The site on this target, a HEPN domain-containing protein from Anaerolineae, posed a mixed chemical problem. Its helices and loops placed several arginines beside small hydrophobic side chains and polar backbone groups. A binder covering such a surface has to compensate for the water it strips from the charged and polar atoms.

Target sequence: MKESSLLDRIRLELDQAHLYRTRGKEGRARVCARRAAGWAVAVFRQERSGAETHPNAYHQLRWFRKLEDMPIELRKAANRLTTHVTPSHDLPYHEDPLEDAEMIVHALLNELKCG

Starting binder, a 67-residue minibinder: HMTAEELAREFERQRERFRRMSPEEKRAFIRRMYRQVEENEINLDMLPDELQMLLEAYNDDKPETED

In silico complex, binder last:
């Protein structure tokens, strides 16, 4: 998949996340947000090192949250997006997953600056 | 009992059956998967995206009448 295709995918996932939110589907919205951030990490990872791209957003964010040279706020956002959700527990944080995903997407696409 | 790999394989084998399940059967299937995730601390990155969506969306459609 070409880089411009991935950027289109990121946009579509964020749009879908907001659409689900307007319909009260917060769980679905969070999954779409995680997917958008995961694709942003995949693009960043591919451009930075040519590393293999994994389609699973959870896998990408797990890798990203371990990068000690990234700002702590981005690593925290990735950690929140990959936190397990169970039927007996609400999310253990109040931060908005859509805002977390957008923070990661914007930061990583800025870092790419066609370097 | 189930690992993340076993859960993913079971979902893939049952994908067509899952789509034909009644709403109640679907809820029971998803409830069982949630329990496996919680009890076994299953790593979500081993699960297909479709299953991740089903697990995360469980509360979107959960009826409030069940407490």
């Amino acid at each position: 998949m070409k880089e411009s295709s991935l950027l289109d995918r990121i946009r579509l996932e964020l749009d879908q996340a907001h659409l689900y939110r307007t319909r009260g589907k917060e769980g679905r919205a969070r999954v779409c947000a995680r997917r958008a951030a995961g694709w942003a990490v995949a693009v960043f990872r591919q451009e930075r090192s040519g590393a293999e791209t994994h389609p699973n957003a959870y896998h990408q964010l797990r890798w990203f949250r371990k990068l000690e040279d990234m700002p702590i706020e981005l690593r925290k956002a990735a950690n929140r997006l990959t936190t397990h959700v169970t039927p007996s527990h609400d999310l253990p944080y109040h931060e908005d997953p859509l805002e977390d995903a957008e923070m990661i997407v914007h930061a990583l696409l800025n870092e790419l600056k066609c370097g | 009992h189930m690992t993340a790999e076993e859960l993913a394989r079971e979902f893939e084998r049952q994908r067509e059956r899952f789509r034909r399940m009644s709403p109640e059967e679907k809820r029971a299937f998803i409830r069982r998967m949630y329990r496996q995730v919680e009890e076994n601390e299953i790593n979500l990155d081993m699960l297909p995206d479709e299953l991740q969506m089903l697990l995360e969306a469980y509360n979107d459609d959960k009826p409030e009448t069940e407490d």

All structures and binding effects here were computed, and only experiments could confirm them. Each trial made one or two swaps in the template, the best binder so far, which changed only when a variant beat it. The starting binder had no reliable docked position.

## Trial 1: position 47

The Leu47 to Tyr variant was predicted to lose affinity. Neither it nor the template docked reliably, so no contact explained the cost of this loop swap.

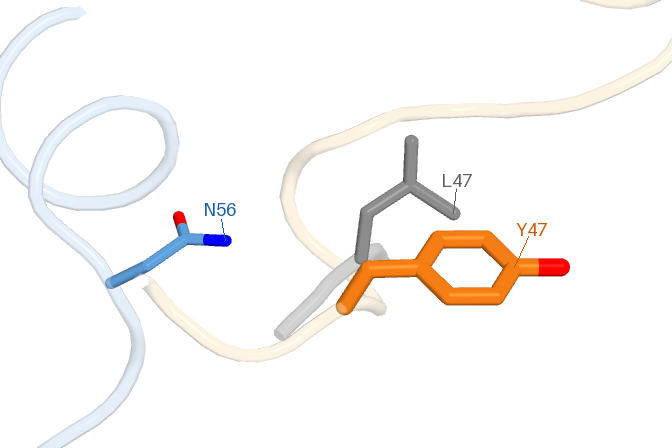
Leu47 to Tyr by target Asn56, with the old side chain gray, the new one orange and target residues blue. Dashes in these pictures mark polar contacts in a single prediction; the text goes by what most predictions agree on, which may be fewer bonds.

## Trial 2: position 34

The Tyr34 to His variant's affinity was estimated to be close to the template's. The smaller, more polar ring on helix 2 left the binding position unresolved.

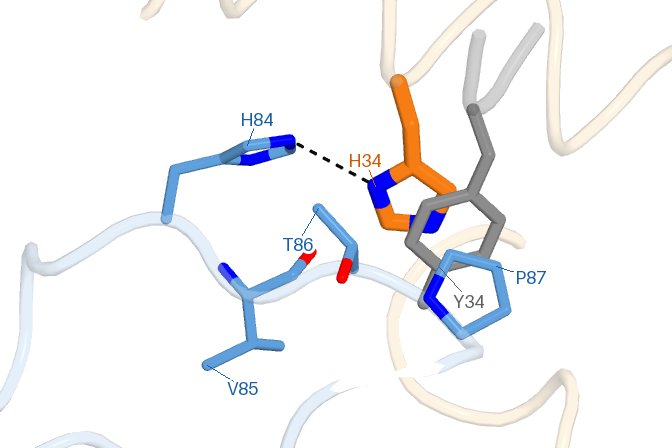
Tyr34 to His, with target His84, Val85, Thr86 and Pro87.

## Trial 3: positions 45 and 49

Grafting Asp45 to Tyr and Asp49 to Glu onto the template improved its predicted grip, and a defined complex emerged. The binder's loop residue Tyr45 lay against target Arg34, Tyr58, Thr82, Thr83 and His84, hydrogen bonding to the Thr83 backbone. Glu49, on helix 3, formed a salt bridge with target Arg35. Added burial and longer reach may both have helped, and both swaps were kept.

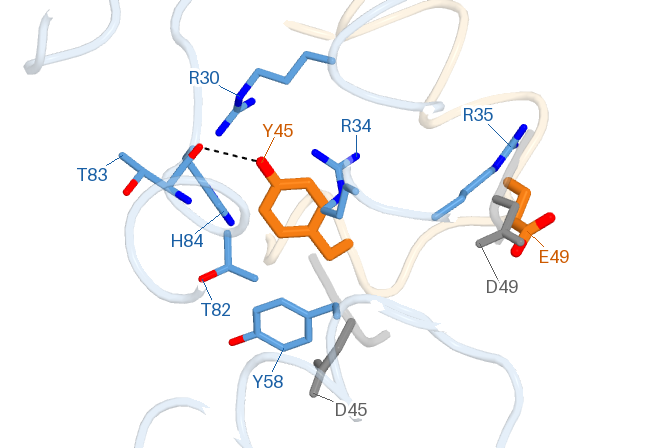
Asp45 to Tyr and Asp49 to Glu, with target Arg34, Arg35, Tyr58 and Thr82.

## Trial 4: positions 49 and 53

With Glu49 to Gly and Met53 to Phe, the modelled binder engaged the target far less strongly and no longer docked reliably. Glycine removed the salt bridge to target Arg35 and tends to destabilize helices. Rigid phenylalanine may also have fitted poorly where methionine had rested on target Arg28 and Val31.

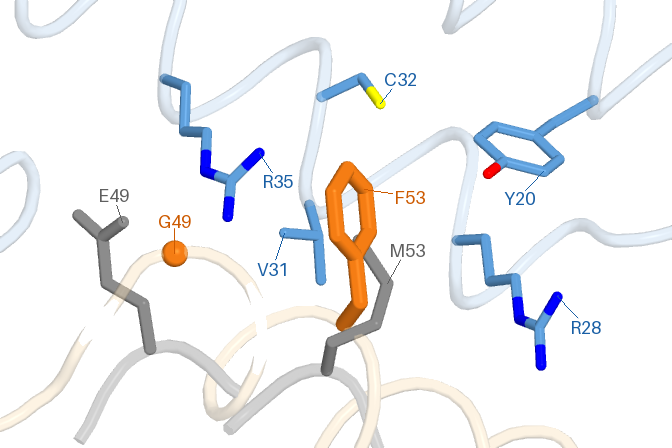
Glu49 to Gly and Met53 to Phe, with target Arg28, Val31 and Arg35.

## Trial 5: positions 43 and 44

The Asn43 to Gln and Leu44 to Asn variant lost much of its predicted affinity, along with any clear placement. In the binder's loop, Asn43 had hydrogen bonded to target Tyr58, and Leu44 had leaned on target His84. Either lengthening the amide or making the leucine position polar could have spoiled that fit.

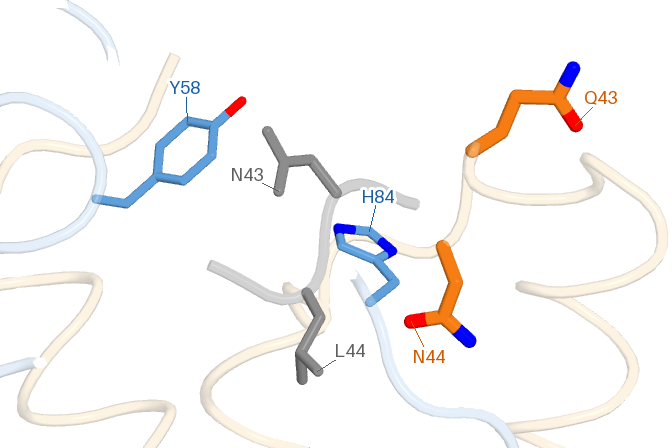
Asn43 to Gln and Leu44 to Asn, overlaid on the earlier pose with target Tyr58 and His84.

## Trial 6: positions 34 and 53

With Tyr34 to Phe and Met53 to Asp, affinity was estimated to be far below the template's, and docking became uncertain. Tyr34 had covered target Val85 through Pro87, with a hydrogen bond to the Val85 backbone that phenylalanine's ring could not make. Aspartate, meanwhile, offered little hydrophobic surface to target Val31. Either loss could have mattered.

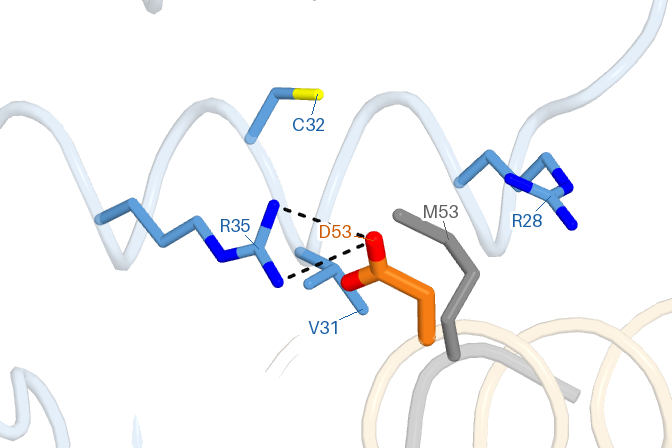
Met53 to Asp, with target Arg28, Val31, Cys32 and Arg35.

## Trial 7: position 60

Introducing Asp60 to Asn greatly loosened the predicted grip and left no dependable complex. From helix 3, Asp60 had hydrogen bonded to the backbone of target Glu26, Gly27 and Arg28, and formed a salt bridge with Arg28. Asparagine is almost the same shape but neutral, which suggested that the carboxylate itself mattered.

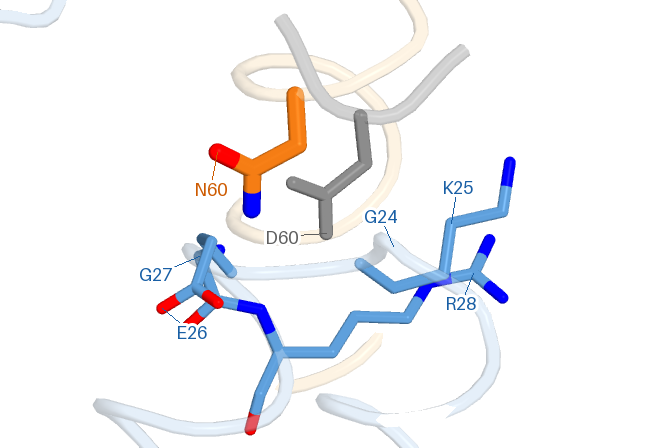
Asp60 to Asn, with target Lys25, Glu26, Gly27 and Arg28.

## Trial 8: positions 52 and 61

The Gln52 to His and Asp61 to Asn variant was predicted to engage the target far more weakly, without a settled position. Gln52 had only grazed target Arg34, whereas Asp61 had formed salt bridges with target Lys25 and Arg28. Lost charge was a plausible cause, though the histidine could have contributed.

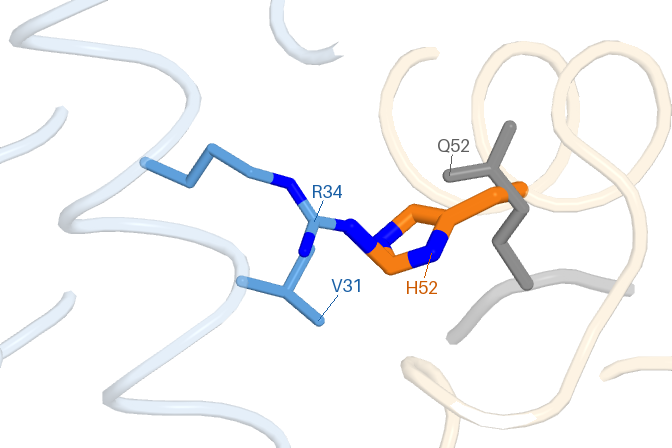
Gln52 to His, with target Val31 and Arg34.

## Trial 9: position 56

The Glu56 to Lys variant suffered a large loss of computed affinity and stopped docking reliably. Glu56, on helix 3, had paired with target Arg30 and Arg34 while touching Val31. Reversing its charge probably turned attraction into repulsion.

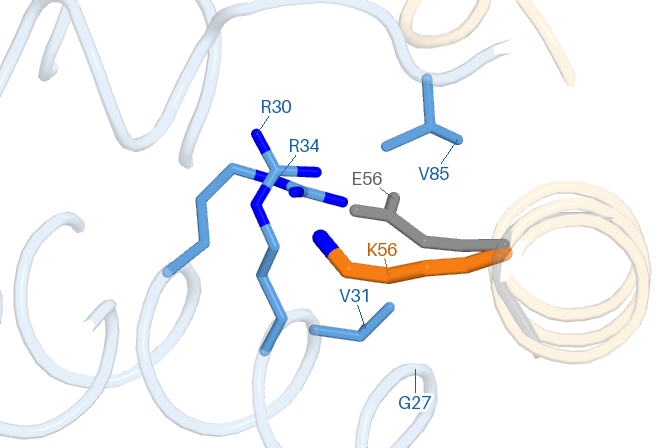
Glu56 to Lys, overlaid on the earlier pose with target Arg30, Val31 and Arg34.

## Trial 10: positions 45 and 59

For Tyr45 to Asp with Asn59 to Gln, estimated affinity fell far below the template's, and the complex lost definition. Asn59 had merely brushed target Pro87 and His89. The likelier cause, though not isolated, was replacing Tyr45's broad contact around target Arg34, Tyr58 and Thr82 with a short, charged group.

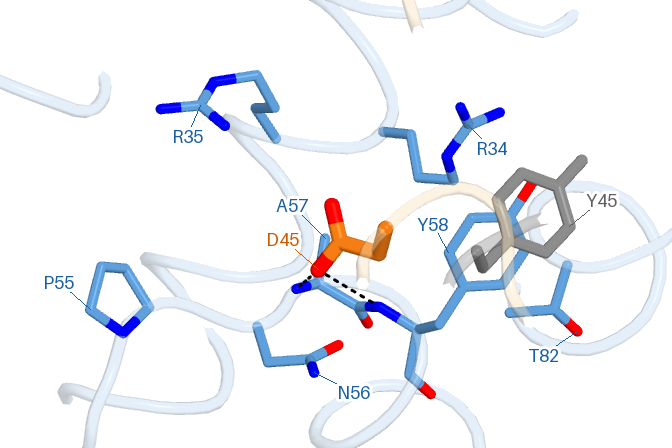
Tyr45 to Asp, with target Arg34, Tyr58 and Thr82.

## Trial 11: positions 37 and 46

Grafting Val37 to Ala and Met46 to Arg onto the template greatly improved its predicted grip, and both were kept. On helix 2, Ala37 rested on target Pro87, where valine had made no lasting contact. Loop residue 46 moved from target His59 to Tyr58, despite bringing its new positive charge near target Arg62.

The binder's Tyr34 let go of target Val85 and Thr86, while Glu38 gained a hydrogen bond to the target Ser88 backbone, and Glu41 and Asn43 met target His84. The smaller alanine may have let the helix settle differently, but neither swap was tested alone.

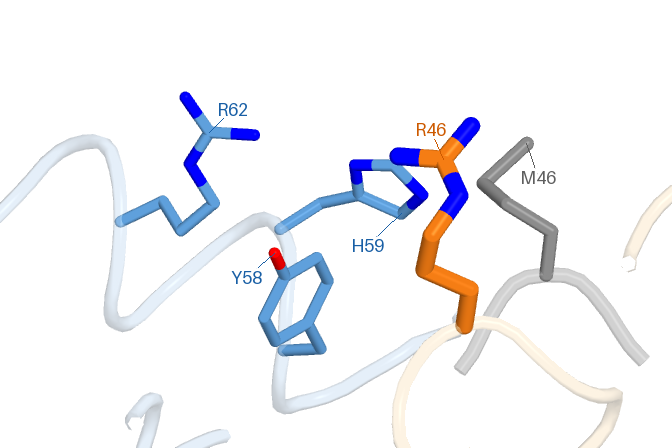
Met46 to Arg, with target Tyr58, His59 and Arg62.

## Trial 12: positions 49 and 61

Carrying Glu49 to Asp and Asp61 to Glu, the modelled binder engaged the target less strongly than the template did. The shorter Asp49 still touched target Arg35 but lost Asn56 and a hydrogen bond to the Ala57 backbone. Glu61 preserved the salt bridges to target Lys25 and Arg28, although neighboring Asp60 lost its bond to the Arg28 backbone. With charges unchanged, side-chain length seemed to matter.

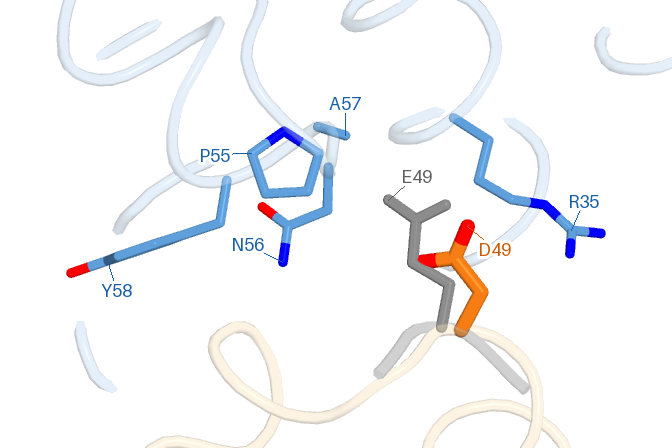
Glu49 to Asp, with target Arg35, Asn56 and Ala57.

## Trial 13: positions 38 and 43

The Glu38 to Tyr and Asn43 to Phe variant was predicted to lose affinity heavily and had no clear placement. Glu38 had hydrogen bonded to target Thr86 and the Ser88 backbone, while Asn43 had sat against target His84. Bulky rings may have crowded this target loop.

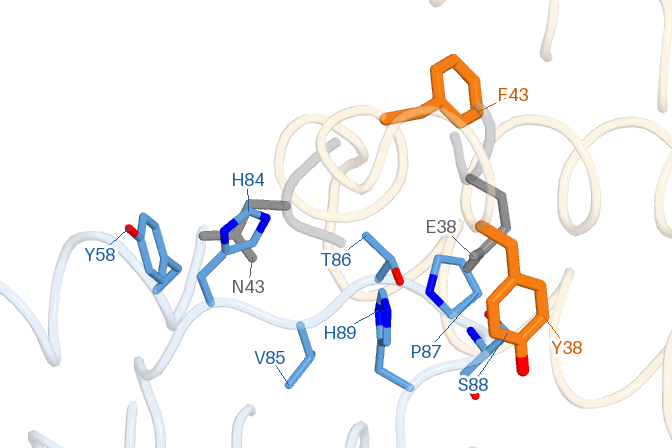
Glu38 to Tyr and Asn43 to Phe, overlaid on the earlier pose with target His84 through His89.

## Trial 14: position 60

The Asp60 to Thr variant's affinity was estimated to be far lower than the template's, with docking again uncertain. Like asparagine, threonine could hydrogen bond but could not form the salt bridge to target Arg28. That strengthened the case for a carboxylate here.

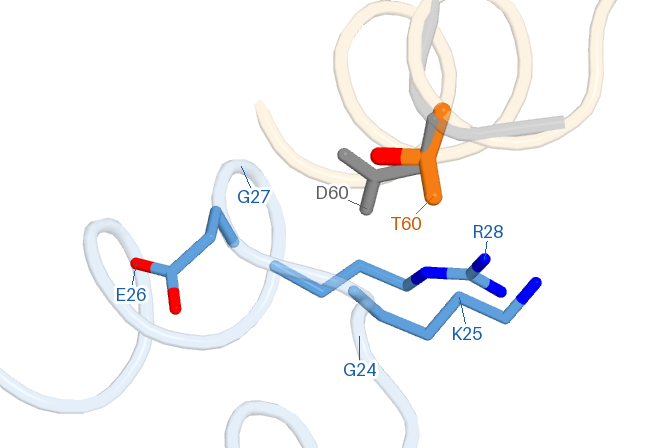
Asp60 to Thr, overlaid on the earlier pose with target Lys25, Gly27 and Arg28.

## Trial 15: position 45

Introducing Tyr45 to Leu tightened the predicted grip, and the variant became the template. Leucine still nestled against target Arg34, Tyr58, Thr82 and Val85, while giving up tyrosine's hydrogen bond to Arg34 and its contact with Thr83. The binder's Asn43 gained a bond to the target Val85 backbone, though Glu38 and Gln52 lost theirs to target Ser88 and Arg34. Compact hydrophobic packing apparently counted for more here than a ring or hydroxyl.

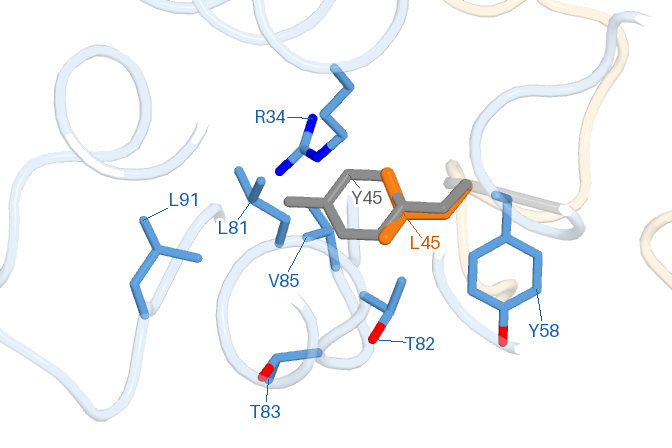
Tyr45 to Leu, with target Arg34, Tyr58, Thr82 and Val85.

## Trial 16: position 52

The Gln52 to Glu variant was predicted to engage the target far less strongly and did not dock reliably. Gln52 had only skimmed target Val31, so its contacts did not explain the drop. Extra negative charge was no guarantee of improvement, even among so many arginines.

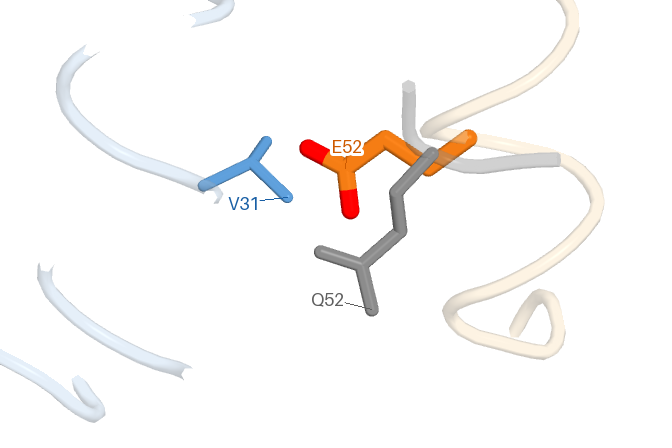
Gln52 to Glu, overlaid on the earlier pose with target Val31.

## Trial 17: positions 41 and 44

The Glu41 to Gly and Leu44 to Val variant lost much of its predicted affinity. Glycine dropped Glu41's backbone hydrogen bond to target His84. Leu44 had covered target Val85 through Pro87 and paired backbones with Val85, whereas valine touched only His84. The binder's Tyr34, Ala37 and Glu38 also lost contacts with target Pro87, suggesting that the altered loop had unseated helix 2.

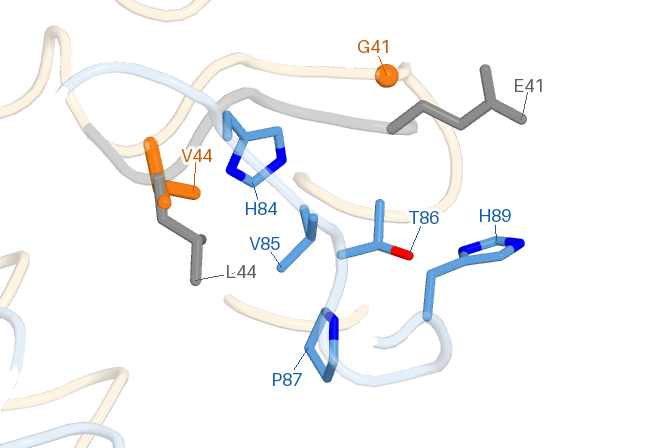
Glu41 to Gly and Leu44 to Val, with target His84, Val85, Thr86 and Pro87.

## Trial 18: positions 37 and 49

With Ala37 to Arg and Glu49 to Gln, estimated affinity was far lower than the template's, and no dependable complex remained. Arginine may have been too large for alanine's place against target Pro87. Glutamine kept Glu49's length but removed its charge beside target Arg35, so either swap could have been responsible.

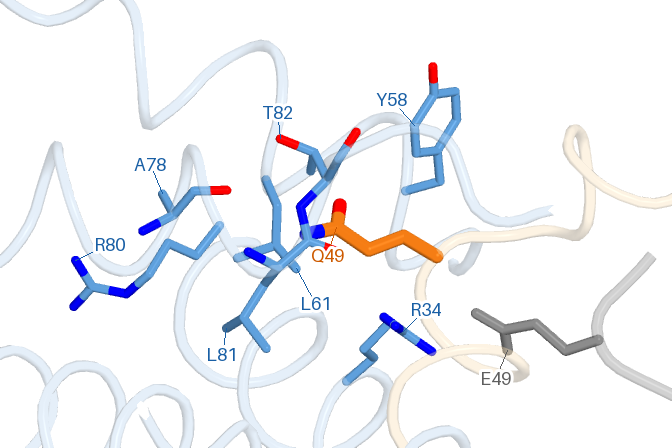
Glu49 to Gln, overlaid on the earlier pose with target Arg34, Tyr58 and Thr82.

## Trial 19: positions 45 and 57

Grafting Leu45 to Met and Ala57 to Met onto the template greatly loosened its predicted grip. Met45 kept most of leucine's partners, traded target Val85 for Thr83 and added a backbone hydrogen bond to target Asn56. Met57, on helix 3, touched target Arg28 as alanine had. The bond to the target Pro87 backbone passed from the binder's Tyr34 to Asn59. These modest shifts did not clearly explain so large a loss.

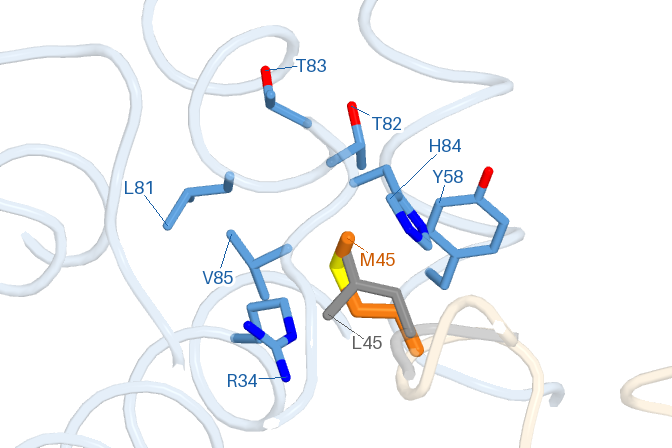
Leu45 to Met, with target Arg34, Tyr58, Thr82 and Val85.

## What the target wants

The best design came from trial 15 and carried Val37 to Ala, Asp45 to Leu, Met46 to Arg and Asp49 to Glu. Its predicted binding was far better than the starting binder's, with a well-defined modelled interface.

Final binder: HMTAEELAREFERQRERFRRMSPEEKRAFIRRMYRQAEENEINLLRLPEELQMLLEAYNDDKPETED

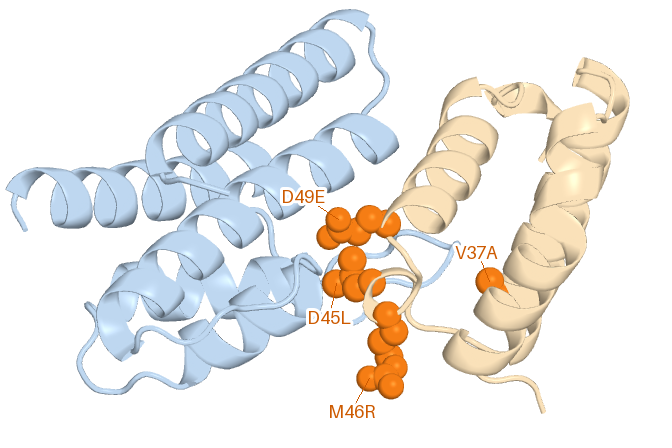
The final complex, with the target pale blue, the binder pale orange and side chains that differ from the start shown as orange spheres.

On helix 3, the predictions favored precisely placed carboxylates. Single swaps supported Asp60 against target Arg28 and its adjoining backbone, and Glu56 by target Arg30. Paired swaps pointed less firmly to Glu49 by target Arg35, an acid at 61 by target Lys25 and Arg28, and flexible Met53 over target Val31.

In the binder's loop, they favored compact, hydrophobic Leu45 against target Arg34, Tyr58, Thr82 and Val85, with Asn43 and Leu44 bonding to the Val85 backbone. On helix 2, Tyr34, small Ala37 and Glu38 met target Pro87. Ala37 and Arg46, which rested on target Tyr58, were supported only as a pair.

The predictions argued against neutralizing position 60, reversing the charge at 56 or adding an acid at 52. More tentatively, they disfavored shortening Leu44 or Glu49, and adding bulk at 37, 38, 43 or 57.